Q: What is the target, and where does the antibody sit on it?

A: It is acylphosphatase from Thermovirga, or possibly one domain of it. The site spans two helices and neighbouring loops. All structures and binding outcomes here are computed, not measured.

Q: The target sequence is: MSQKAAHVRIIGHVQGVGFRWQAMLLARSLNIDGWIRNCQDGTVEAFIQGEKDAVTQMLQWLKIGPPRAKVEALEVSWCETGHEIKGFNIIG

The starting Fv is: VH: EVKLVESGPELKKPGETVKISCKASGFTFTDYDMNWVKQAPGKGLKWMGWIILDTGEPTYADDFKGRFAFSLETSASTAYLQINNLKNEDTATYFCARSNIYTGAFDYWGQGTTLTVSS VL: DIVMTQAPATLSVTPGDRVSLSCRASQSILRIVYWYQQKSHESPRLLLKYVNLLESGIPSRFSGSGSGSDFTLTINSVEPEDVGMYYCQNHLTKTFTFGGGTKLEIK

Co-folded model of the target and the binder:
């Protein structure tokens, strides 16, 4: 059982485009735990934790975003697994 | 309740122009887009493109660049599909379908407008 | 553009059967596939989002599976009202391509 966890910062035209909601739906279908929020600087920030292949798929989608989005950069910081977050929620 | 009501059936000749309407009610446009979908007789669904209901900015699928135009009359909550220089292969049912930015799914559909183009 | 290929073209079944409808994308679309049902003389309706997320009001006998380029819609116990066309749709790219459809009919 291979678990991965990452903090992600998503840069571009990424707010007001349904990013957090579509991310939540994908994360739930992949059984990813974590959270996602809008940041004051116009970026989106997320924490994702789950099975290795699921986290990889989630990161691949985060580079694209929903149809209205324009993702310019994705900053990934890998971290230790074992966080006690259950489910995936929009927190801000 | 959400409703999309399209204009009635059209019978046209090649070379003419048609304008199909899709009147929306039961929701505000801010977080929604309108898609147009073609279904030729006995065939499957073919996505034509979309128009952002908040801004009126259209996007066309490659096969529908040129003779096709999407437009919006916000005061009437109505989206339009115009087809210029009609051809026999334009014979089809045309659906409007709403998508919300939260799921991207086409969650409500109009009843379809049947267009027949014949000499 | 991504081509979505559905099989079989027609599926004839008996009420109560467990059936599976195949959808294949020409390249990986991760899990960004939606499923629609279109009954005769009706507009399509949404069944599933993101492979396996059931739309509100859709019976739990409908389920989805798959990842990458191969996806399946399963109806666990077919009801007579399930007769119609079923379409998969790519939503990964910004051209929302539909599959050719599978017709489900009752013997």
């Amino acid at each position: 059982m291979s678990q991965k966890a990452a903090h992600v910062r998503i840069i571009g035209h990424v707010q007001g485009v349904g990013f957090r909601w579509q991310a939540m739906l994908l994360a739930r279908s992949l059984n990813i735990d974590g959270w996602i929020r809008n940041c004051q600087d116009g970026t989106v920030e997320a924490f994702i934790q789950g099975e290795k292949d699921a986290v990889t798929q989630m990161l691949q989608w985060l580079k694209i975003g929903p149809p209205r989005a324009k993702v310019e950069a994705l900053e990934v910081s890998w971290c230790e697994t074992g966080h006690e977050i259950k489910g995936f929620n929009i927190i801000g | 309740e959400v409703k999309l009501v399209e204009s009635g059936p059209e019978l046209k000749k090649p070379g003419e122009t048609v304008k199909i309407s899709c009147k929306a009610s039961g929701f505000t446009f801010t977080d929604y887009d309108m898609n147009w979908v073609k279904q030729a007789p006995g065939k499957g669904l073919k996505w034509m493109g979309w128009i952002i209901l908040d801004t009126g900015e259209p996007t066309y699928a490659d096969d529908f660049k040129g003779r096709f135009a999407f437009s919006l009359e916000t005061s009437a909550s109505t989206a339009y599909l115009q087809i210029n220089n009609l051809k026999n292969e334009d014979t089809a049912t045309y659906f409007c379908a709403r998508s919300n930015i939260y799921t991207g799914a086409f969650d409500y559909w109009g009843q379809g407008t049947t267009l027949t183009v014949s000499s | 553009d991504i081509v979505m290929t559905q099989a079989p073209a027609t599926l004839s079944v008996t009420p109560g059967d467990r059936v599976s409808l195949s959808c294949r994308a020409s390249q990986s679309i991760l899990r960004i596939v939606y499923w629609y049902q279109q009954k005769s003389h009706e507009s399509p309706r949404l069944l599933l989002k993101y492979v396996n997320l059931l739309e509100s009001g859709i019976p739990s006998r409908f389920s989805g599976s798959g990842s990458g380029s191969d996806f399946t819609l399963t109806i666990n116990s077919v009801e007579p009202e399930d007769v119609g066309m079923y379409y998969c749709q790519n939503h990964l790219t910004k051209t929302f391509t539909f599959g050719g459809g599978t017709k489900l009919e009752i013997k």

How are residues identified?

A: Binder residues carry HC or LC, for heavy or light chain; the others are the target's. Numbering is sequential along each chain. Each trial is compared with the parent sequence, the best design so far.

Q: The first trial is LC L30R. What happens?

A: LC Leu30, in CDR-L1, packs against Gln60 and Trp61. The substitution is a large predicted loss, and no reliable pose emerges. A charge probably suits this aromatic patch poorly.

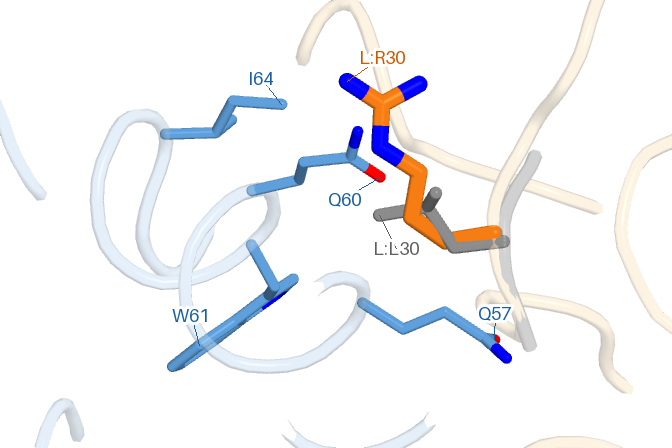
LC L30R near Gln60 and Trp61, with the old side chain gray, the new orange and target residues blue. In every panel, a dashed line is a polar contact in that particular model; only those that persist from model to model count as bonds in the text.

Q: What about LC L53E with L92P?

A: LC Leu53 rests on Leu25 and Ser29, and LC Leu92 on Ile64. The pair ranks far lower, with no trustworthy placement. Either substitution could spoil a nonpolar contact.

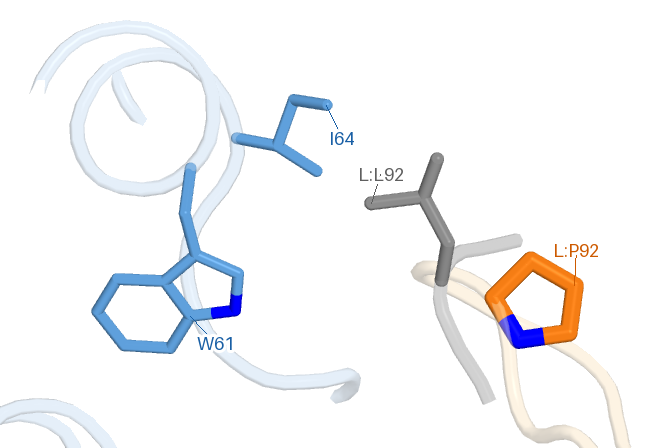
LC L92P near Trp61 and Ile64.

Q: And HC I52L, Y102Q and G104H?

A: HC Ile52 grazes Arg68 and HC Gly104 grazes Gln22, while HC Tyr102 lies against Trp21 and bonds backbone to backbone with Gln22. The set is predicted to be deleterious. The new residues pack on Arg68, Trp21 and Pro67 respectively, but HC positions 101 and 102 lose their backbone bonds to Gln22, suggesting that CDR-H3 shifts.

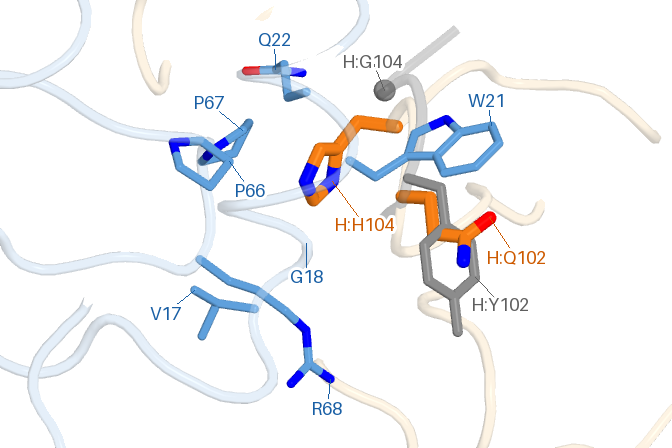
HC Y102Q and G104H near Trp21, Gln22 and Pro67.

Q: How do HC Y32F, D33Q and G104S fare?

A: The HC Tyr32 backbone hydrogen-bonds to Arg68, HC Asp33 forms a salt bridge with it, and HC Gly104 skims Gln22. This is a predicted gain and becomes the parent sequence. HC Phe32 only brushes Arg68, but HC Gln33 bonds to it and packs against it. HC Ser104 bonds to Gln22 and meets Pro67, perhaps filling space that glycine leaves empty, though the credit cannot be divided.

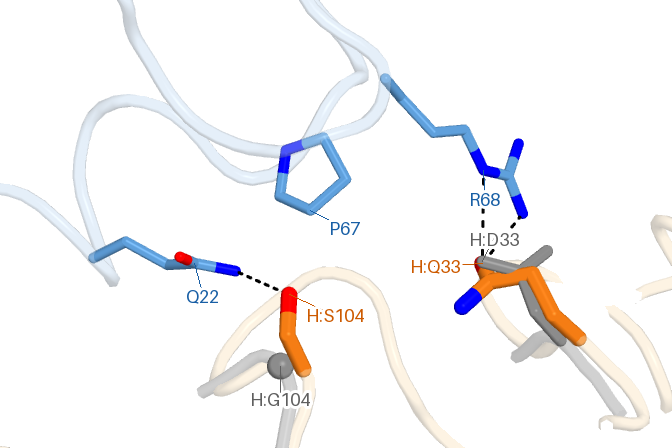
HC D33Q and G104S near Gln22, Pro67 and Arg68.

Q: What do HC F32Y and Y102D do?

A: HC Phe32 lightly touches Arg68, and HC Tyr102 contacts Trp21. The design ranks lower. HC Tyr32 makes no steady contact, HC Asp102 still meets Trp21, and HC Ile101 slips off Gly18 and Arg68. A carboxylate may be a poorer neighbour for tryptophan than a ring is.

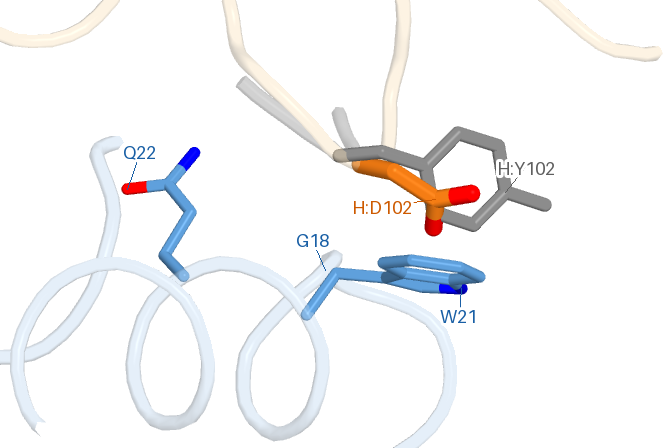
HC Y102D near Trp21 and Gln22.

Q: What about HC D31N with LC I32V?

A: HC Asp31 grazes Arg68, and LC Ile32 packs on Trp61. The pair is predicted to be beneficial and is carried forward. Both new residues touch the target only lightly, but HC Asp54 gains a salt bridge to Arg68, and LC Tyr50 and LC Asn52 gain hydrogen bonds to Ser29. The benefit may be indirect, from the loops resettling.

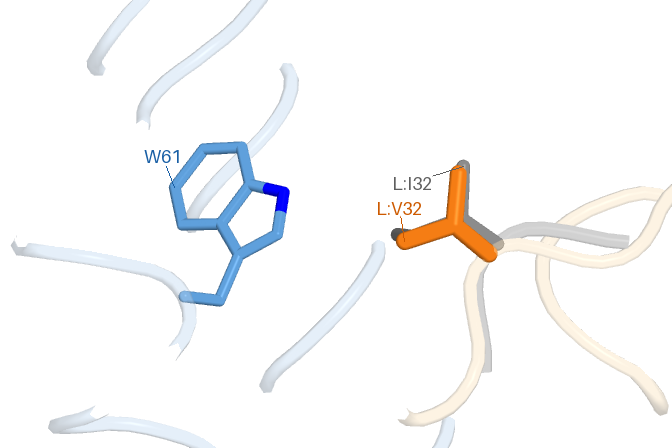
LC I32V beside Trp61.

Q: Next come HC I101T, HC T103S and LC K94I.

A: HC Ile101 covers Val17, Gly18 and Arg68, and HC Thr103 meets Leu25. LC Lys94 packs on Ile64 and Pro67 and bonds to the Ile64 and Ala69 backbones. The predicted loss is large. HC Thr101 hydrogen-bonds to Arg68, but HC Ser103 hardly reaches Leu25 and LC Ile94 has no steady contact. Losing the lysine amine, a good donor to backbone carbonyls, plausibly contributes.

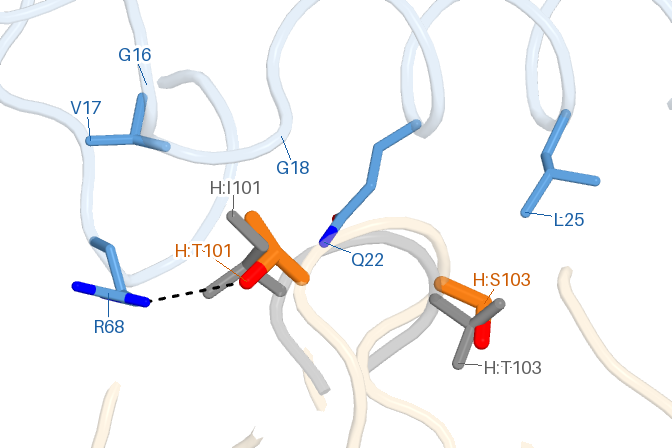
HC I101T and T103S near Val17, Leu25 and Arg68.

Q: And HC I52V with LC Y50E?

A: HC Ile52 packs against Arg68. LC Tyr50, in CDR-L2, lies across Leu25 and Leu26 and hydrogen-bonds to Gln22 and Ser29. Together they are predicted to be strongly deleterious. HC Val52 scarcely reaches Arg68, and LC Glu50 keeps only Leu25. Charge beside two leucines is probably costly.

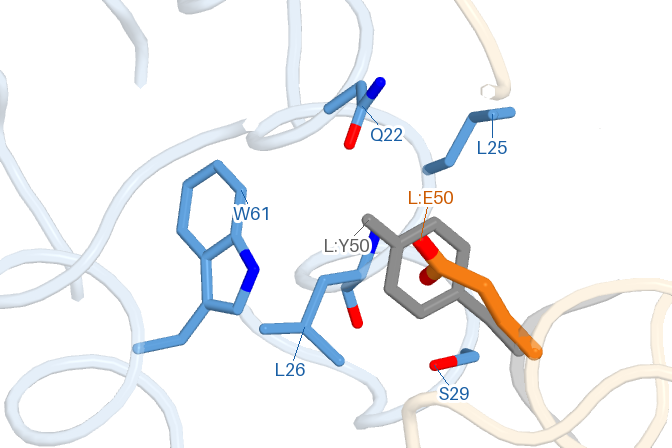
LC Y50E near Gln22, Leu25, Leu26 and Ser29.

Q: What does HC Q33D do alone?

A: HC Gln33 only brushes Arg68 in this parent sequence. Restoring aspartate ranks lower, although the salt bridge returns. The contacts do not explain this; the cost of stripping water from a carboxylate may outweigh the pairing.

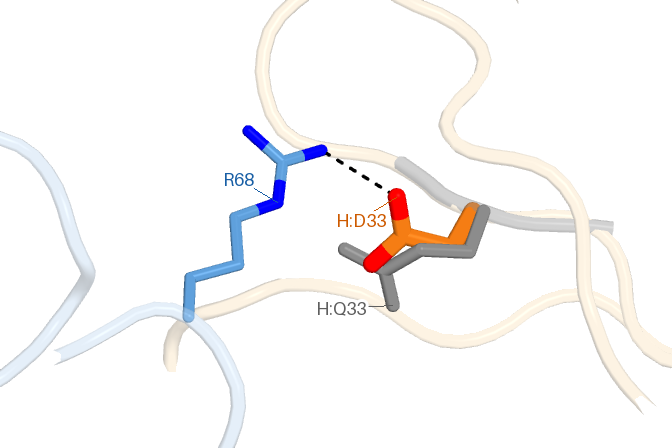
HC Q33D beside Arg68.

Q: How about LC L30D?

A: LC Leu30 still sits on Gln60 and Trp61. The result is a large predicted loss. LC Asp30 keeps Gln60 but loses Trp61, and two heavy-chain bonds to Arg68 disappear. Since both charges fare badly, this position probably needs a nonpolar side chain.

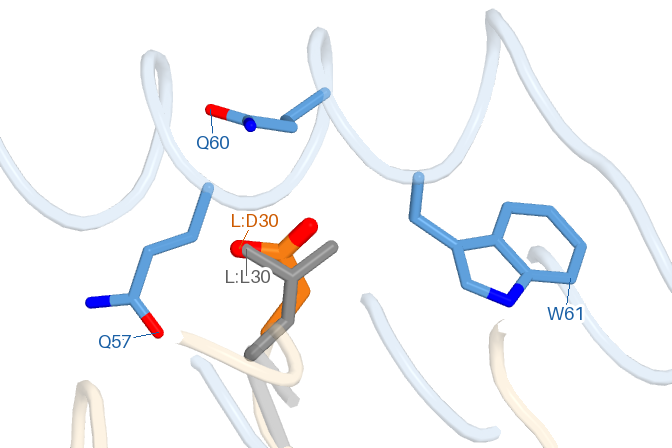
LC L30D near Gln60 and Trp61.

Q: And HC I101R?

A: HC Ile101, in CDR-H3, packs on Val17, Gly18 and Arg68, with a backbone bond to Gln22. Arginine ranks far lower. It adds a bond to the Gly16 backbone but puts positive charge near Arg68, and repulsion likely outweighs that bond.

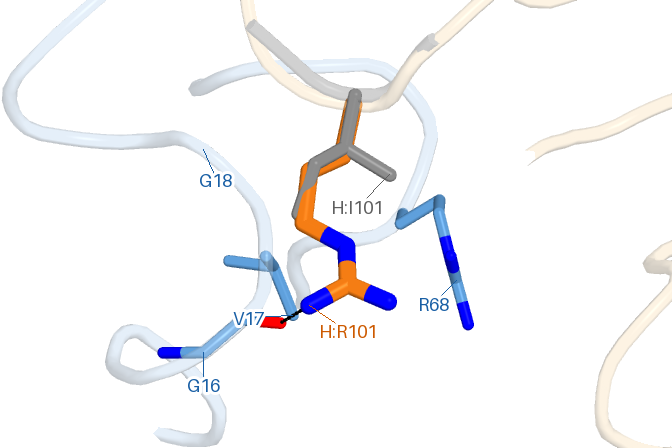
HC I101R near Gly16, Val17 and Arg68.

Q: What happens with LC Y50L?

A: LC Tyr50 touches Gln22, Leu25, Leu26 and Ser29. The substitution is predicted to be deleterious. LC Leu50 retains only Leu25, and LC Arg31 and LC Asn52 each lose a bond to Ser29. Hydrophobicity alone seems insufficient without tyrosine's broad ring and hydroxyl.

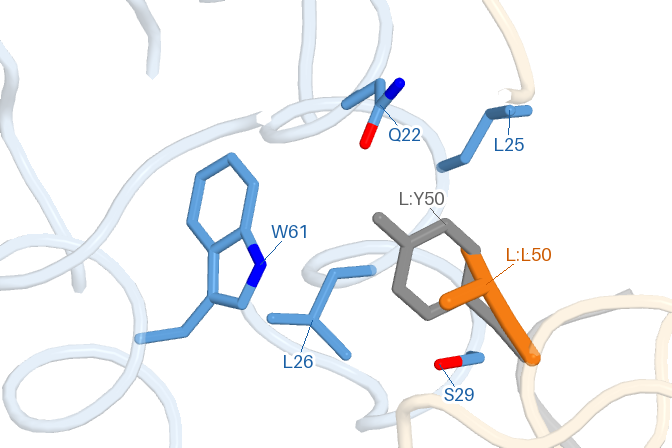
LC Y50L near Gln22, Leu25 and Leu26.

Q: What about HC I101V with LC K49R and L53A?

A: HC Ile101 spans Val17, Gly18 and Arg68, the framework residue LC Lys49 has no steady contact, and LC Leu53 covers Leu25 and Ser29. A large predicted loss follows. HC Val101 keeps its contacts and LC Arg49 grazes Leu25, but LC Ala53 loses touch, and other packing on Leu25 and Leu26 goes too. Thinner coverage of that helix is a likely cause.

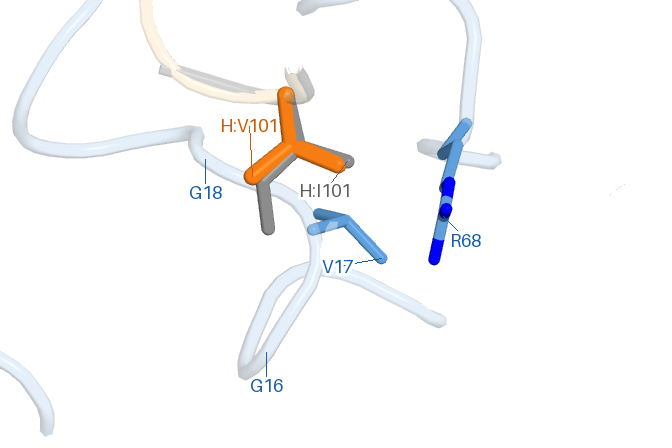
HC I101V near Val17, Gly18 and Arg68.

Q: And LC K49I by itself?

A: LC Lys49 has no lasting contact with the target. The substitution is predicted to be neutral and is not kept. LC Ile49 only skims Leu25, probably too lightly to matter.

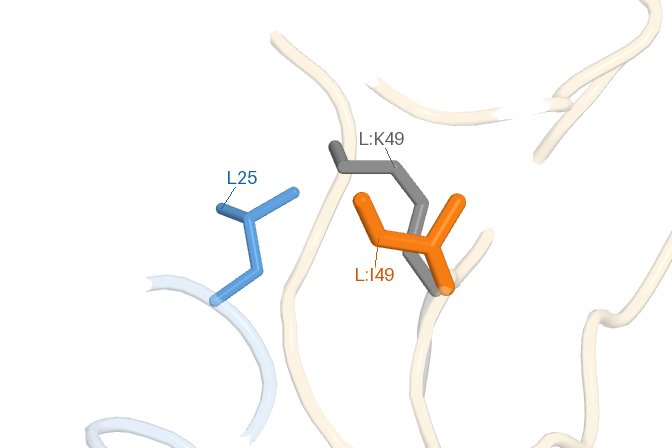
LC K49I beside Leu25.

Q: How does LC H91F fare?

A: LC His91, in CDR-L3, packs against Pro67. This is a predicted gain and gives a new parent sequence. LC Phe91 keeps that contact, and LC Lys49 now meets Leu25. A less polar aromatic ring probably suits proline's hydrocarbon face better.

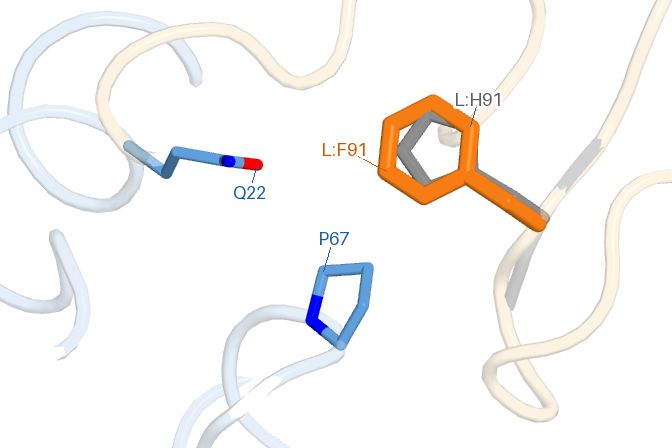
LC H91F near Gln22 and Pro67.

Q: What do HC D54N and LC Y50A do?

A: HC Asp54 forms a salt bridge with Arg68, and LC Tyr50 reaches Gln22, both leucines and Ser29. The pair ranks lower. HC Asn54 makes no steady contact, and LC Ala50 keeps Leu25 and Ser29 but loses Gln22 and Leu26. Either loss could be responsible.

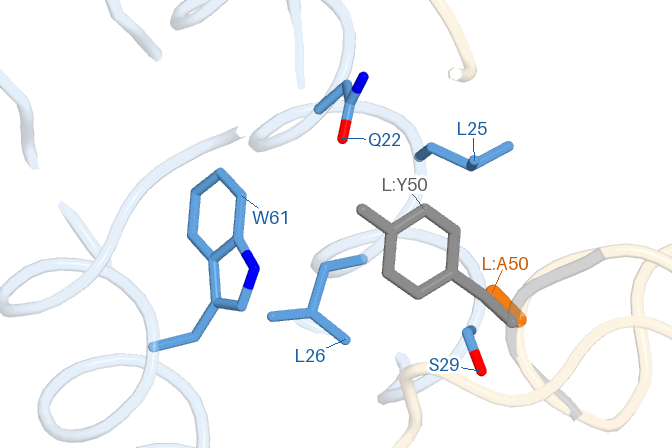
LC Y50A near Gln22, Leu25, Leu26 and Ser29.

Q: And HC Q33E, HC Y102I and LC N52H?

A: HC Gln33 hydrogen-bonds to Arg68, HC Tyr102 packs on Trp21, and LC Asn52 bonds to Ser29. The combination is predicted to be deleterious. HC Ile102 and LC His52 preserve their contacts. HC Glu33 forms a salt bridge with Arg68 while HC Asp54 loses its own, so the acids may compete.

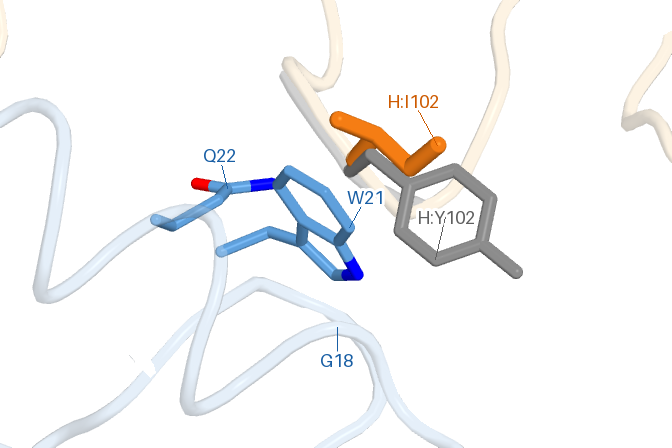
HC Y102I near Trp21 and Gln22.

Q: What about HC Q33D, HC Y102R and LC F91M?

A: The original residues contact Arg68, Trp21 and Pro67, respectively. The set is a predicted loss. HC Asp33 pairs with Arg68 and HC Arg102 meets Trp21, but LC Met91 hardly touches Pro67. Aspartate already ranks lower on its own, and the weaker proline contact may add to that.

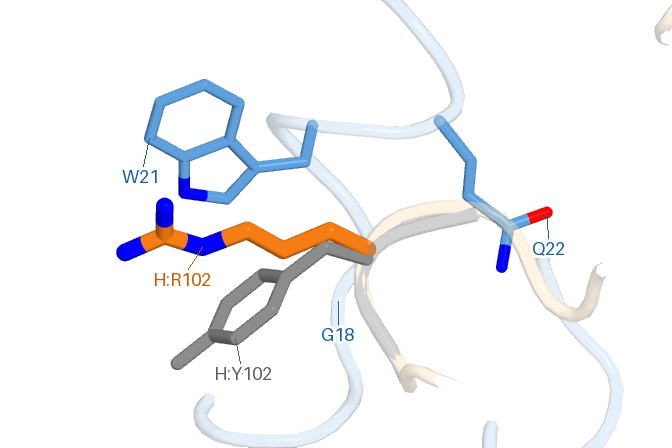
HC Y102R near Trp21 and Gln22.

Q: Which design is best overall?

A: The one carrying HC D31N, Y32F, D33Q and G104S with LC I32V and H91F. It ranks far higher than the start, and its interface is predicted with confidence.

Its sequence is: VH: EVKLVESGPELKKPGETVKISCKASGFTFTNFQMNWVKQAPGKGLKWMGWIILDTGEPTYADDFKGRFAFSLETSASTAYLQINNLKNEDTATYFCARSNIYTSAFDYWGQGTTLTVSS VL: DIVMTQAPATLSVTPGDRVSLSCRASQSILRVVYWYQQKSHESPRLLLKYVNLLESGIPSRFSGSGSGSDFTLTINSVEPEDVGMYYCQNFLTKTFTFGGGTKLEIK

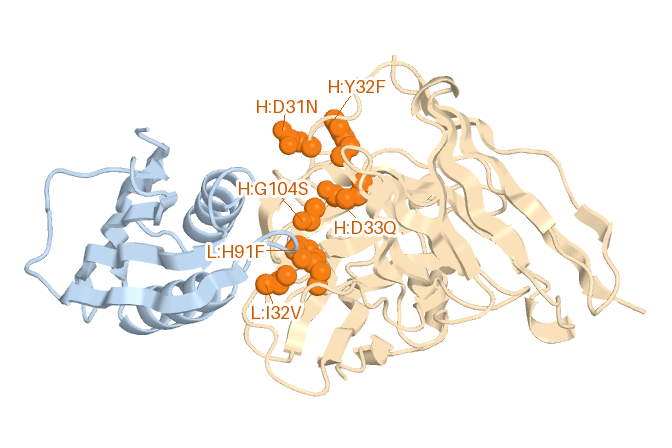
The final complex, with the target pale blue, the binder pale orange and side chains that differ from the start as orange spheres.

Q: What does this target want from a binder?

A: The predictions favor nonpolar coverage backed by well-placed hydrogen bonds. Single substitutions give the clearest support: leucine at LC 30 against Trp61, tyrosine at LC 50 across Leu25 and Leu26, phenylalanine at LC 91 on Pro67, isoleucine at HC 101 over Val17 and Gly18, and neutral glutamine at HC 33 beside Arg68.

Combined trials suggest, less firmly, keeping HC Asp54 for Arg68, HC Tyr102 for Trp21, HC Ser104 for Gln22, LC Leu53 and LC Leu92 for the helices, and LC Lys94 for the target's backbone.

The predictions disfavor charge at LC 30, positive charge next to Arg68, smaller side chains at LC 50, and an acid at HC 33, even though it forms a salt bridge.